Scientist: The target is a MarR-type helix-turn-helix protein from Actinomycetes. Its sequence, possibly just one domain, is MSAARPEPPDYVDEMMAVLVGRGADRAAEAKALAYRIRRLAHRLETEIKRELAPLGIDLCELELLACLIRTEPDHRLSAGQLVADLQLTSGAVTNRVRQLEQKGWVTRDFDPSDRRSVLVTLTPAGEKRAMEVFAVKTDTEHAVLSALSPPTQRRINNDLRTVLLSLENP

The starting binder, a minibinder of 86 residues, is MSSSGSGSRWQRYMRYRRARRRAIIIASKLEKDLRRRMRRGEITPEEADRVVNAAIARARARGGLEGDFLVNFLETARATLRWLAR

Here is the predicted structure of the unmutated complex.
């Protein structure tokens, strides 16, 4: 009978108890960390989707709006730039742009210097909606992570950055 | 003060989230309904604008957290409907 814990176990604690019982102690901390990262990422995405559903916008549309709002001063990108930025097929981008245009949040124009290029621009209503969507997303992220103090969040950000940089600069 | 304060902050945040979600649902339903009726010619853009303005006025008069959220999301609905009517 192990000593009582001051906090309740989570699912990862239960999984790790099974693995340690099988003699798989090597890298136990890394495995627990990886499980928690995956579970938290999934939960965060689920909560964001839940909060955005009443607005009738999916995560892909959110990312498209993000690309546009970041592009100063006009909030405008070509369809080709959106394909590259979002790493989607041309058809998937076209479909999303059409849906956002029907909602009144973007408009499409042909580039006057190249009629084969389509330019996508936020409308004034689209700009307001994008800001609302990001505020909802930010508040959700803040709430999910609020069990951690700001100093602790900073430490975790630094440690995660170290790992991500190692993967990006092999 | 620790557990009492922590629970109180979480309860305030959950009320905040709930109020925002309710406001989004209300404003989105109104926007979709007015958009459909405008598209079908059942109301004019000017009539739709008046309905939204009345909803904003009621949300302002209600006040509080939900009322403030309602004003914000209804103003976006108004901007959307005005754009679509052009």
């Amino acid at each position: 009978m192990s000593a009582a814990r001051p906090e309740p176990p989570d699912y990862v604690d239960e999984m790790m108890a099974v693995l340690v019982g099988r003699g798989a102690d090597r890298a136990a901390e890394a495995k627990a960390l990886a499980y928690r990262i995956r579970r938290l990422a999934h939960r965060l995405e689920t909560e964001i989707k839940r909060e955005l559903a009443p607005l009738g916008i999916d995560l892909c549309e959110l990312e498209l709006l993000a690309c546009l709002i970041r592009t100063e001063p006009d909030h405008r990108l070509s369809a080709g730039q959106l394909v590259a930025d979002l790493q989607l097929t041309s058809g998937a981008v076209t479909n999303r742009v059409r849906q956002l245009e029907q909602k009144g949040w973007v408009t499409r124009d042909f580039d006057p210097s190249d009629r084969r290029s389509v330019l996508v621009t936020l409308t004034p209503a689209g700009e307001k909606r994008a800001m609302e969507v990001f505020a909802v997303k930010t508040d959700t992220e803040h709430a999910v992570l609020s069990a951690l103090s700001p100093p602790t969040q900073r430490r975790i950000n630094n440690d995660l950055r170290t790992v991500l940089l190692s993967l990006e600069n092999p | 003060m620790s557990s009492s304060g922590s629970g109180s902050r979480w309860q305030r945040y959950m009320r905040y989230r709930r109020a925002r979600r309710r406001a989004i649902i209300i404003a989105s339903k109104l926007e979709k309904d007015l958009r459909r009726r405008m598209r079908r010619g059942e109301i004019t853009p000017e009539e739709a604008d008046r309905v939204v303005n009345a909803a904003i006025a009621r949300a302002r008069a209600r006040g509080g957290l939900e009322g403030d959220f309602l004003v914000n999301f209804l103003e976006t609905a108004r901007a959307t409907l005005r754009w679509l009517a052009r």

What is the site like?

Colleague: It is mostly helical, with charged side chains surrounding small hydrophobic ones and a loop at one edge. The binder meets it with its first and third helices. All the structures here are computer models, and every binding outcome is a prediction drawn from them, not a measurement.

Scientist: Which way does T80I move binding?

Colleague: Upward, by prediction. Thr80, in the binder's third helix, hydrogen-bonds to the target's Trp105. Isoleucine gives that up and packs against the target's Ala125 and Arg129, which suggests that nonpolar contact is worth more here. The first helix adjusts too: binder Trp10, Tyr13 and Arg17 gain packing on target Ser146, His142 and Ala143 respectively, while binder Tyr16 loses its hydrogen bond to target Asp139. This variant becomes the incumbent, the design to beat.

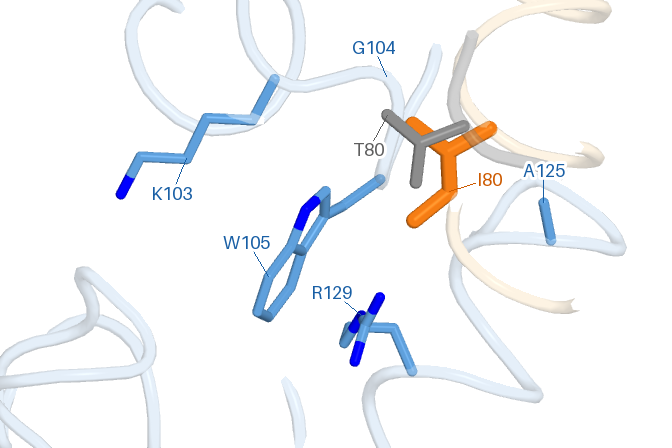
T80I near the target's Trp105, Ala125 and Arg129, with the old side chain gray, the new one orange and target residues blue. Each close-up shows one of several predicted models, with close polar atoms joined by dashes; only those that persist from model to model count as bonds in the text.

Scientist: Is L84F harmful or helpful to the complex?

Colleague: Harmful, the model says. Near the end of the third helix, either side chain rests on the target's Lys103 and Gly104, so the local contacts don't explain it. However, the packing just gained by binder Trp10, Tyr13 and Arg17 disappears, so the bulkier ring may shift how the whole binder sits. Leu84 stays.

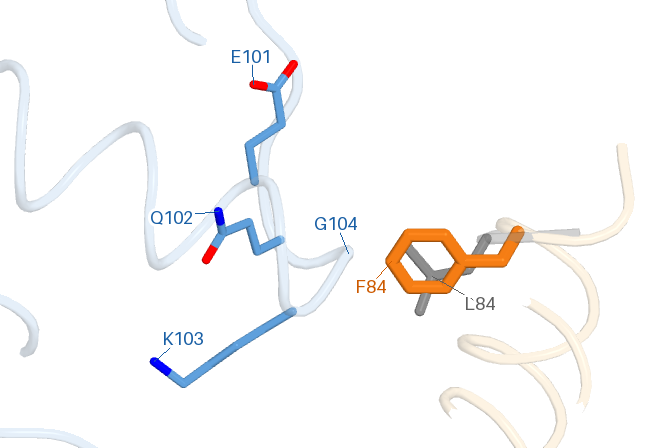
L84F beside the target's Gln102, Lys103 and Gly104.

Scientist: Would you call Y13L+R17L+I25M a gain, a loss or neutral?

Colleague: A predicted loss. All three swaps are in the first helix. Leu13 still packs on the target's His142 but cannot make tyrosine's hydrogen bond to the backbone of target Asp139. Leu17 forfeits arginine's salt bridge with target Glu51, and Met25 lies on target Pro54 as isoleucine does. The missing polar bonds may matter, but no single swap can be blamed, and none is kept.

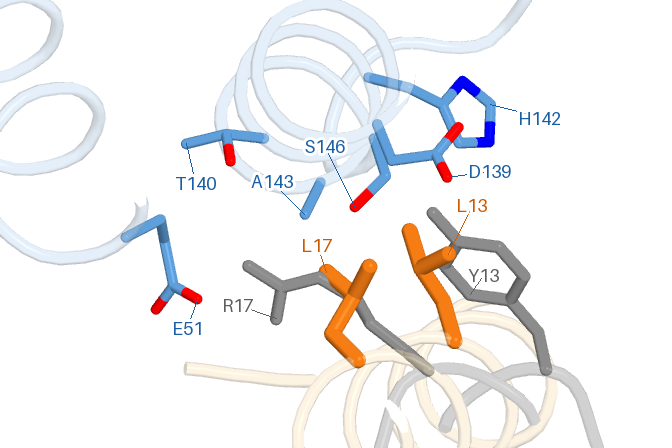
The Y13L and R17L swaps, with the target's Glu51, Asp139, His142 and Ala143.

Scientist: Could R39K cost the binder some of its grip?

Colleague: No, the modeled grip stays about the same. The binder's Arg39, far along the first helix, only grazes the target's Gln102, and lysine keeps the charge without making any lasting contact. There seems little to lose here, and the incumbent stands.

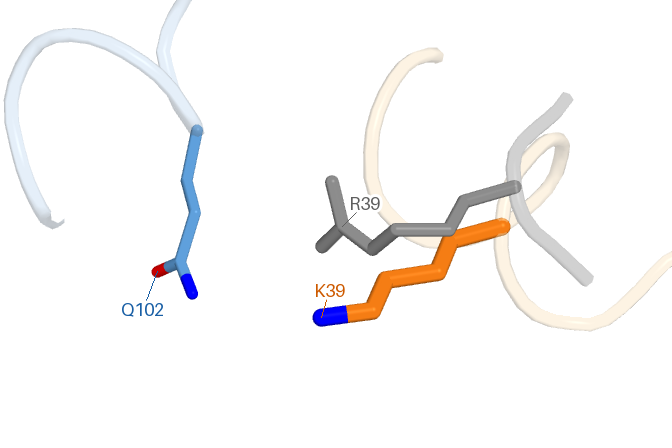
R39K near the target's Gln102.

Scientist: In which direction does I25E take binding?

Colleague: Predicted binding deteriorates. The binder's Ile25 lies against the target's Pro54. Glutamate still reaches it, but a charged group is probably a poor cover for a nonpolar ring. Binder Tyr13 and Arg35 also lose their packing on target His142 and Lys103. Isoleucine is retained.

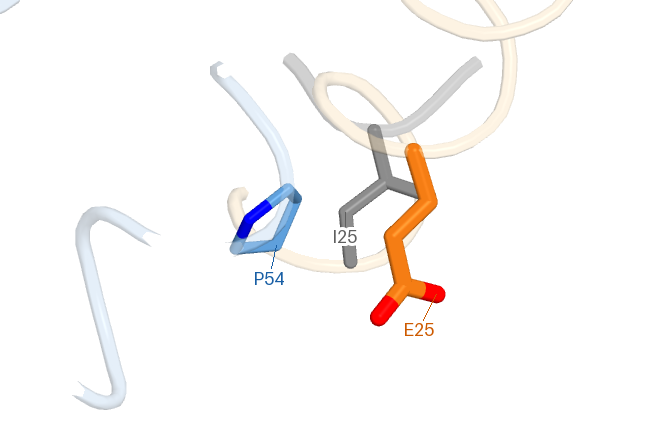
I25E against the target's Pro54.

Scientist: Does E31P help or harm?

Colleague: It does great harm in the prediction, which no longer places the binder with any confidence. The binder's Glu31 forms a salt bridge with the target's Arg129. Proline removes that charge and, lacking a backbone amide hydrogen, tends to break helices. Either effect could be responsible, and the swap is dropped.

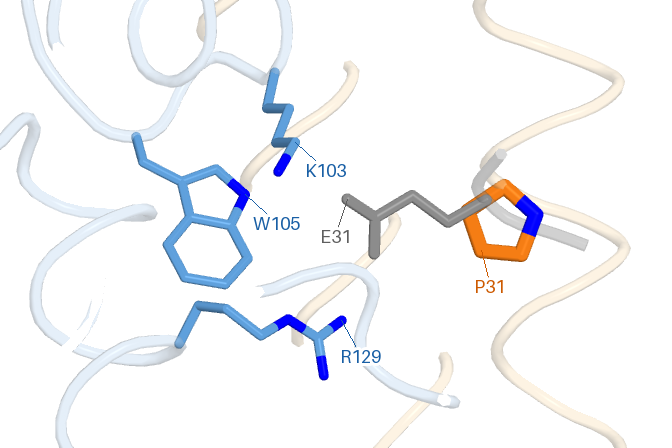
E31P laid onto the earlier design's pose, near the target's Lys103, Trp105 and Arg129.

Scientist: Is R39F a gain, a loss or neutral?

Colleague: Roughly neutral, as computed. Phenylalanine finds no stable partner where the binder's arginine brushes target Gln102. With lysine and an aromatic ring faring alike, this position appears to lie outside the working interface. Arg39 remains.

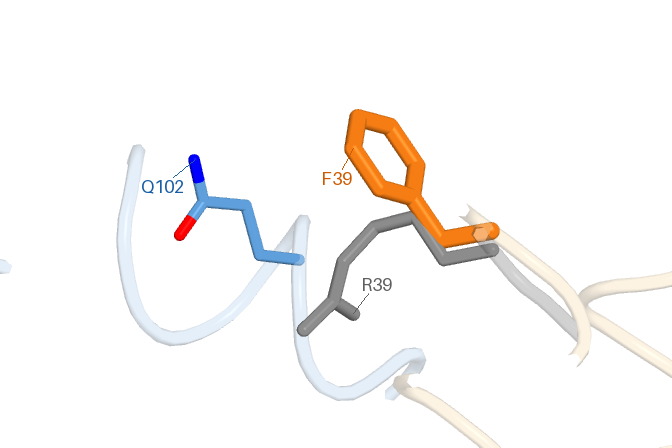
R39F near the target's Gln102.

Scientist: Might I24L loosen the hold on the target?

Colleague: No, the hold is predicted to tighten. Ile24, midway along the binder's first helix, packs only on the target's Leu55. Leucine keeps that contact and also reaches target Arg129, Glu132 and Val133. The two side chains are the same size, but leucine branches farther from the backbone, which seems to fit this hollow better. Nearby, binder Arg17 gains a hydrogen bond to the backbone of target Asp139. The new incumbent carries T80I+I24L.

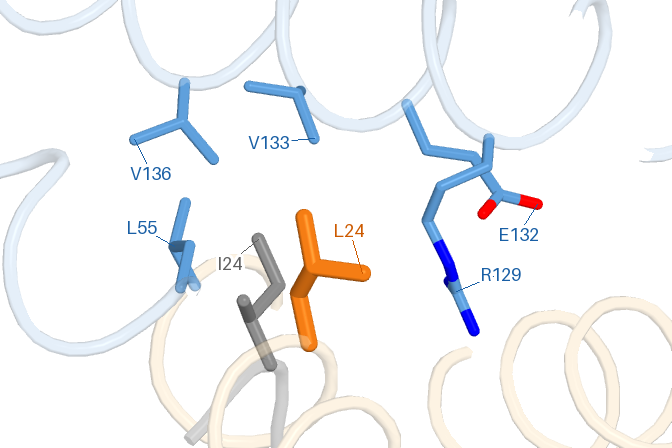
I24L among the target's Leu55, Arg129, Glu132 and Val133.

Scientist: Does binding go up or down with R17A+I25R+F73A?

Colleague: Down, according to the model. Ala17 still touches the target's Asp139 but loses the hydrogen bond there and the salt bridge to target Glu51. Arg25 keeps isoleucine's contacts with target Pro54 and Leu55, while bringing charge to that nonpolar patch. In the third helix, Ala73 preserves a backbone hydrogen bond to target Arg129 but lacks the ring that packs on target Glu132. Binder Arg21 also loses its contact with target Val136. These effects can't be separated, and the incumbent is unchanged.

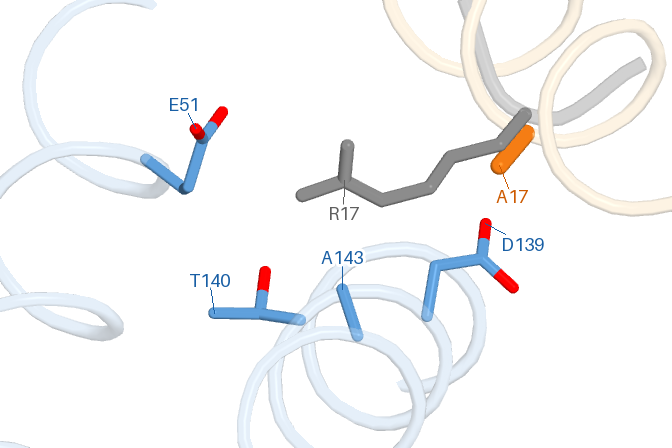
The R17A swap, with the target's Glu51, Asp139 and Ala143.

Scientist: Is R21Y+E31A+F73L helpful or harmful?

Colleague: Very harmful, by prediction, with no reliable docked arrangement left. In the incumbent, Arg21 forms a salt bridge with the target's Glu51, hydrogen-bonds to its backbone and packs on target Val136. Binder Glu31 pairs with target Arg129, and binder Phe73 lies on target Glu132. Removing both charges along with the ring plausibly takes away too much support, though each swap's share is unknown. None is carried forward.

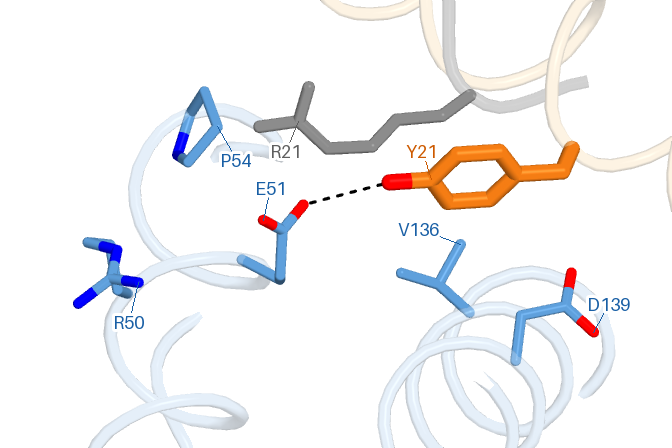
The R21Y swap, with the target's Glu51, Pro54 and Val136.

Scientist: How would you label W10E: gain, loss or neutral?

Colleague: A large predicted loss, and again the model cannot settle on a pose. Trp10, early in the binder's first helix, covers the target's His142 and Ser146. Glutamate is smaller and charged, with nothing like tryptophan's broad flat face. The ring probably anchors this end of the interface, and it stays.

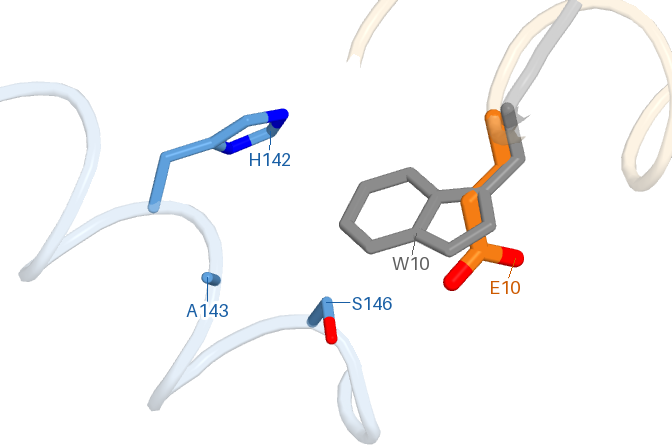
W10E laid onto the earlier design's pose, beside the target's His142, Ala143 and Ser146.

Scientist: Could R17A+S28V+R60K weaken the grip?

Colleague: No, the computed grip strengthens. In the first helix, Ser28 hardly reaches the target's Leu55 and Arg129, whereas valine packs on both, extending the nonpolar surface beside binder Leu24. Ala17 again gives up arginine's polar bonds but stays against target Asp139, and binder Tyr13 and Met14 gain packing on target Asp139 and Ala143. Position 60, in the second helix, has no consistent target contact with either residue. Valine is a plausible contributor, but it is not tested alone. The result does show that the binder can do without Arg17 in this setting. All three swaps join the incumbent.

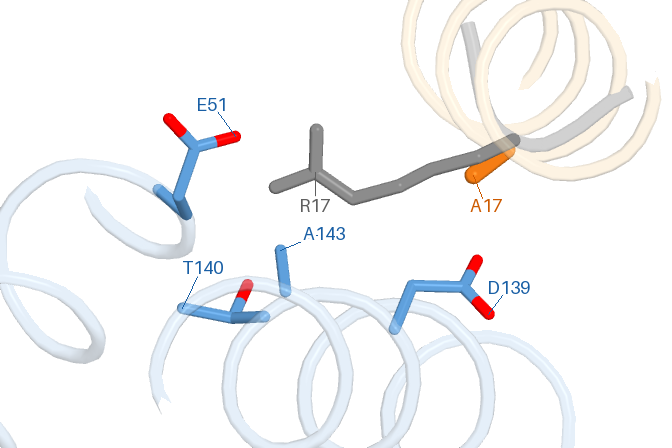
The R17A swap beside the target's Glu51, Asp139 and Ala143.

Scientist: On this incumbent, which way does L84F move binding?

Colleague: Downward, in the prediction. The binder's Leu84 packs on the target's Lys103 and Gly104, while phenylalanine here leaves both and just skims target Gln102. The contacts differ from the earlier attempt, but the outcome agrees, suggesting that this edge accommodates leucine more easily than a rigid ring. Leucine is kept.

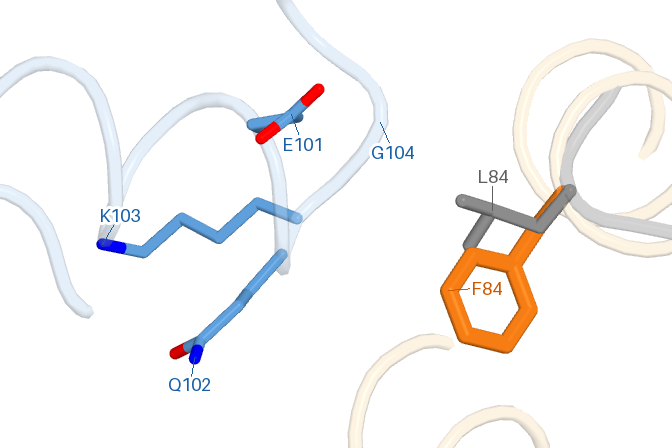
L84F near the target's Gln102, Lys103 and Gly104.

Scientist: Does T76E harm the complex or help it?

Colleague: The modeled complex suffers badly. Thr76, in the binder's third helix, nestles against the target's Lys128, Arg129 and Glu132 and hydrogen-bonds to that glutamate. The swap loses these contacts and puts a negative charge close to target Glu132. Repulsion and extra length probably outweigh any attraction to the basic neighbors. Binder Tyr13 and Arg20 also lose packing on target Asp139 and Ala135. Thr76 stays.

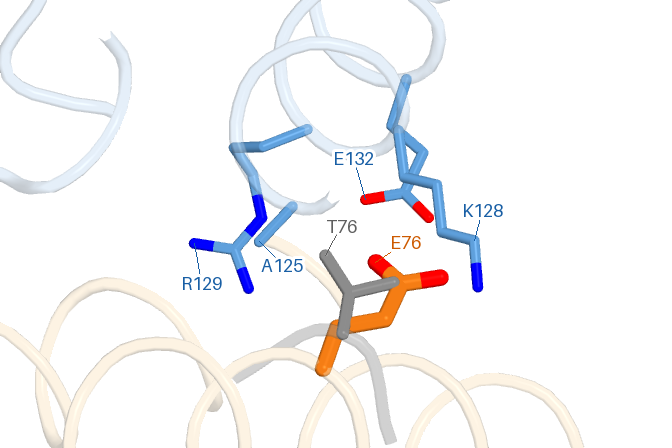
T76E among the target's Lys128, Arg129 and Glu132.

Scientist: Does Y13L+R35G+L84F count as a gain, a loss or neutral?

Colleague: A loss, as predicted by the model. The binder's Tyr13 hydrogen-bonds to and packs on both Asp139 and His142 of the target, and leucine retains only the packing on His142. Gly35 gives up arginine's contact with target Lys103 and may make the first helix more flexible. Phe84 touches target Gln102, Lys103 and Gly104, so it isn't short of contact this time. It is the only one of these swaps tested alone, so the others' roles remain uncertain. The incumbent holds.

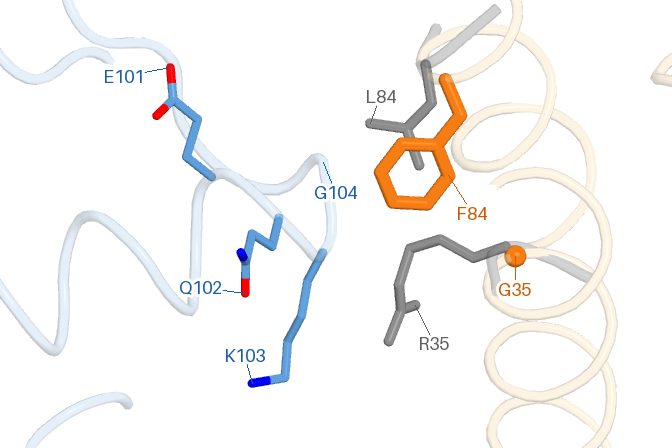
The L84F and R35G swaps, with the target's Gln102, Lys103 and Gly104.

Scientist: Which design comes out best overall?

Colleague: The one carrying R17A+I24L+S28V+R60K+T80I. It is predicted to bind far better than the start, with a confidently modeled interface. Its sequence is MSSSGSGSRWQRYMRYARARRRALIIAVKLEKDLRRRMRRGEITPEEADRVVNAAIARAKARGGLEGDFLVNFLETARAILRWLAR

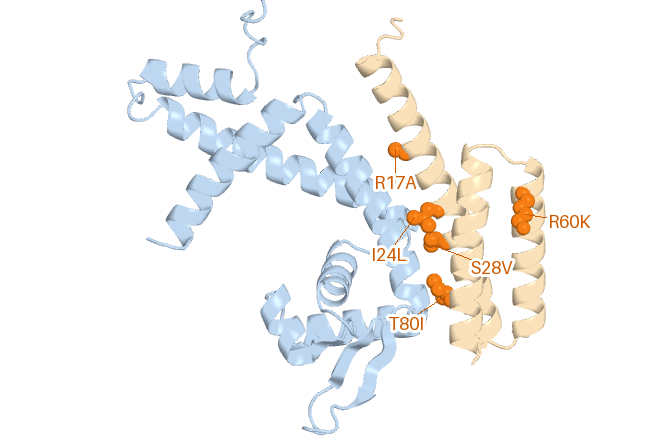
The whole final complex, with the target pale blue, the binder pale orange and side chains that differ from the start as orange spheres.

Scientist: So what does this target want from a binder?

Colleague: The predictions favor a center of medium-sized aliphatic side chains. Binder Leu24 fits between target Leu55 and Val133, Ile25 covers target Pro54, and Ile80 meets target Ala125 and Arg129. Binder Val28 adds to this patch, though its own contribution is less certain.

At one end, they favor the binder's Trp10 over target His142 and Ser146, probably supported by its hydrogen-bonding Tyr13. At the other, binder Trp83 and Leu84 rest on the loop at target Gly104. The best model also pairs binder Arg20, Arg21 and Glu31 with target Asp139, Glu51 and Arg129, and sets binder Phe73 and the small, uncharged Thr76 against target Glu132.

Binder position 39 tolerates quite different side chains, and position 17 can be as small as alanine. The predictions argue against glutamate at binder positions 10, 25 and 76, proline within the helix at 31, and phenylalanine in place of leucine at 84.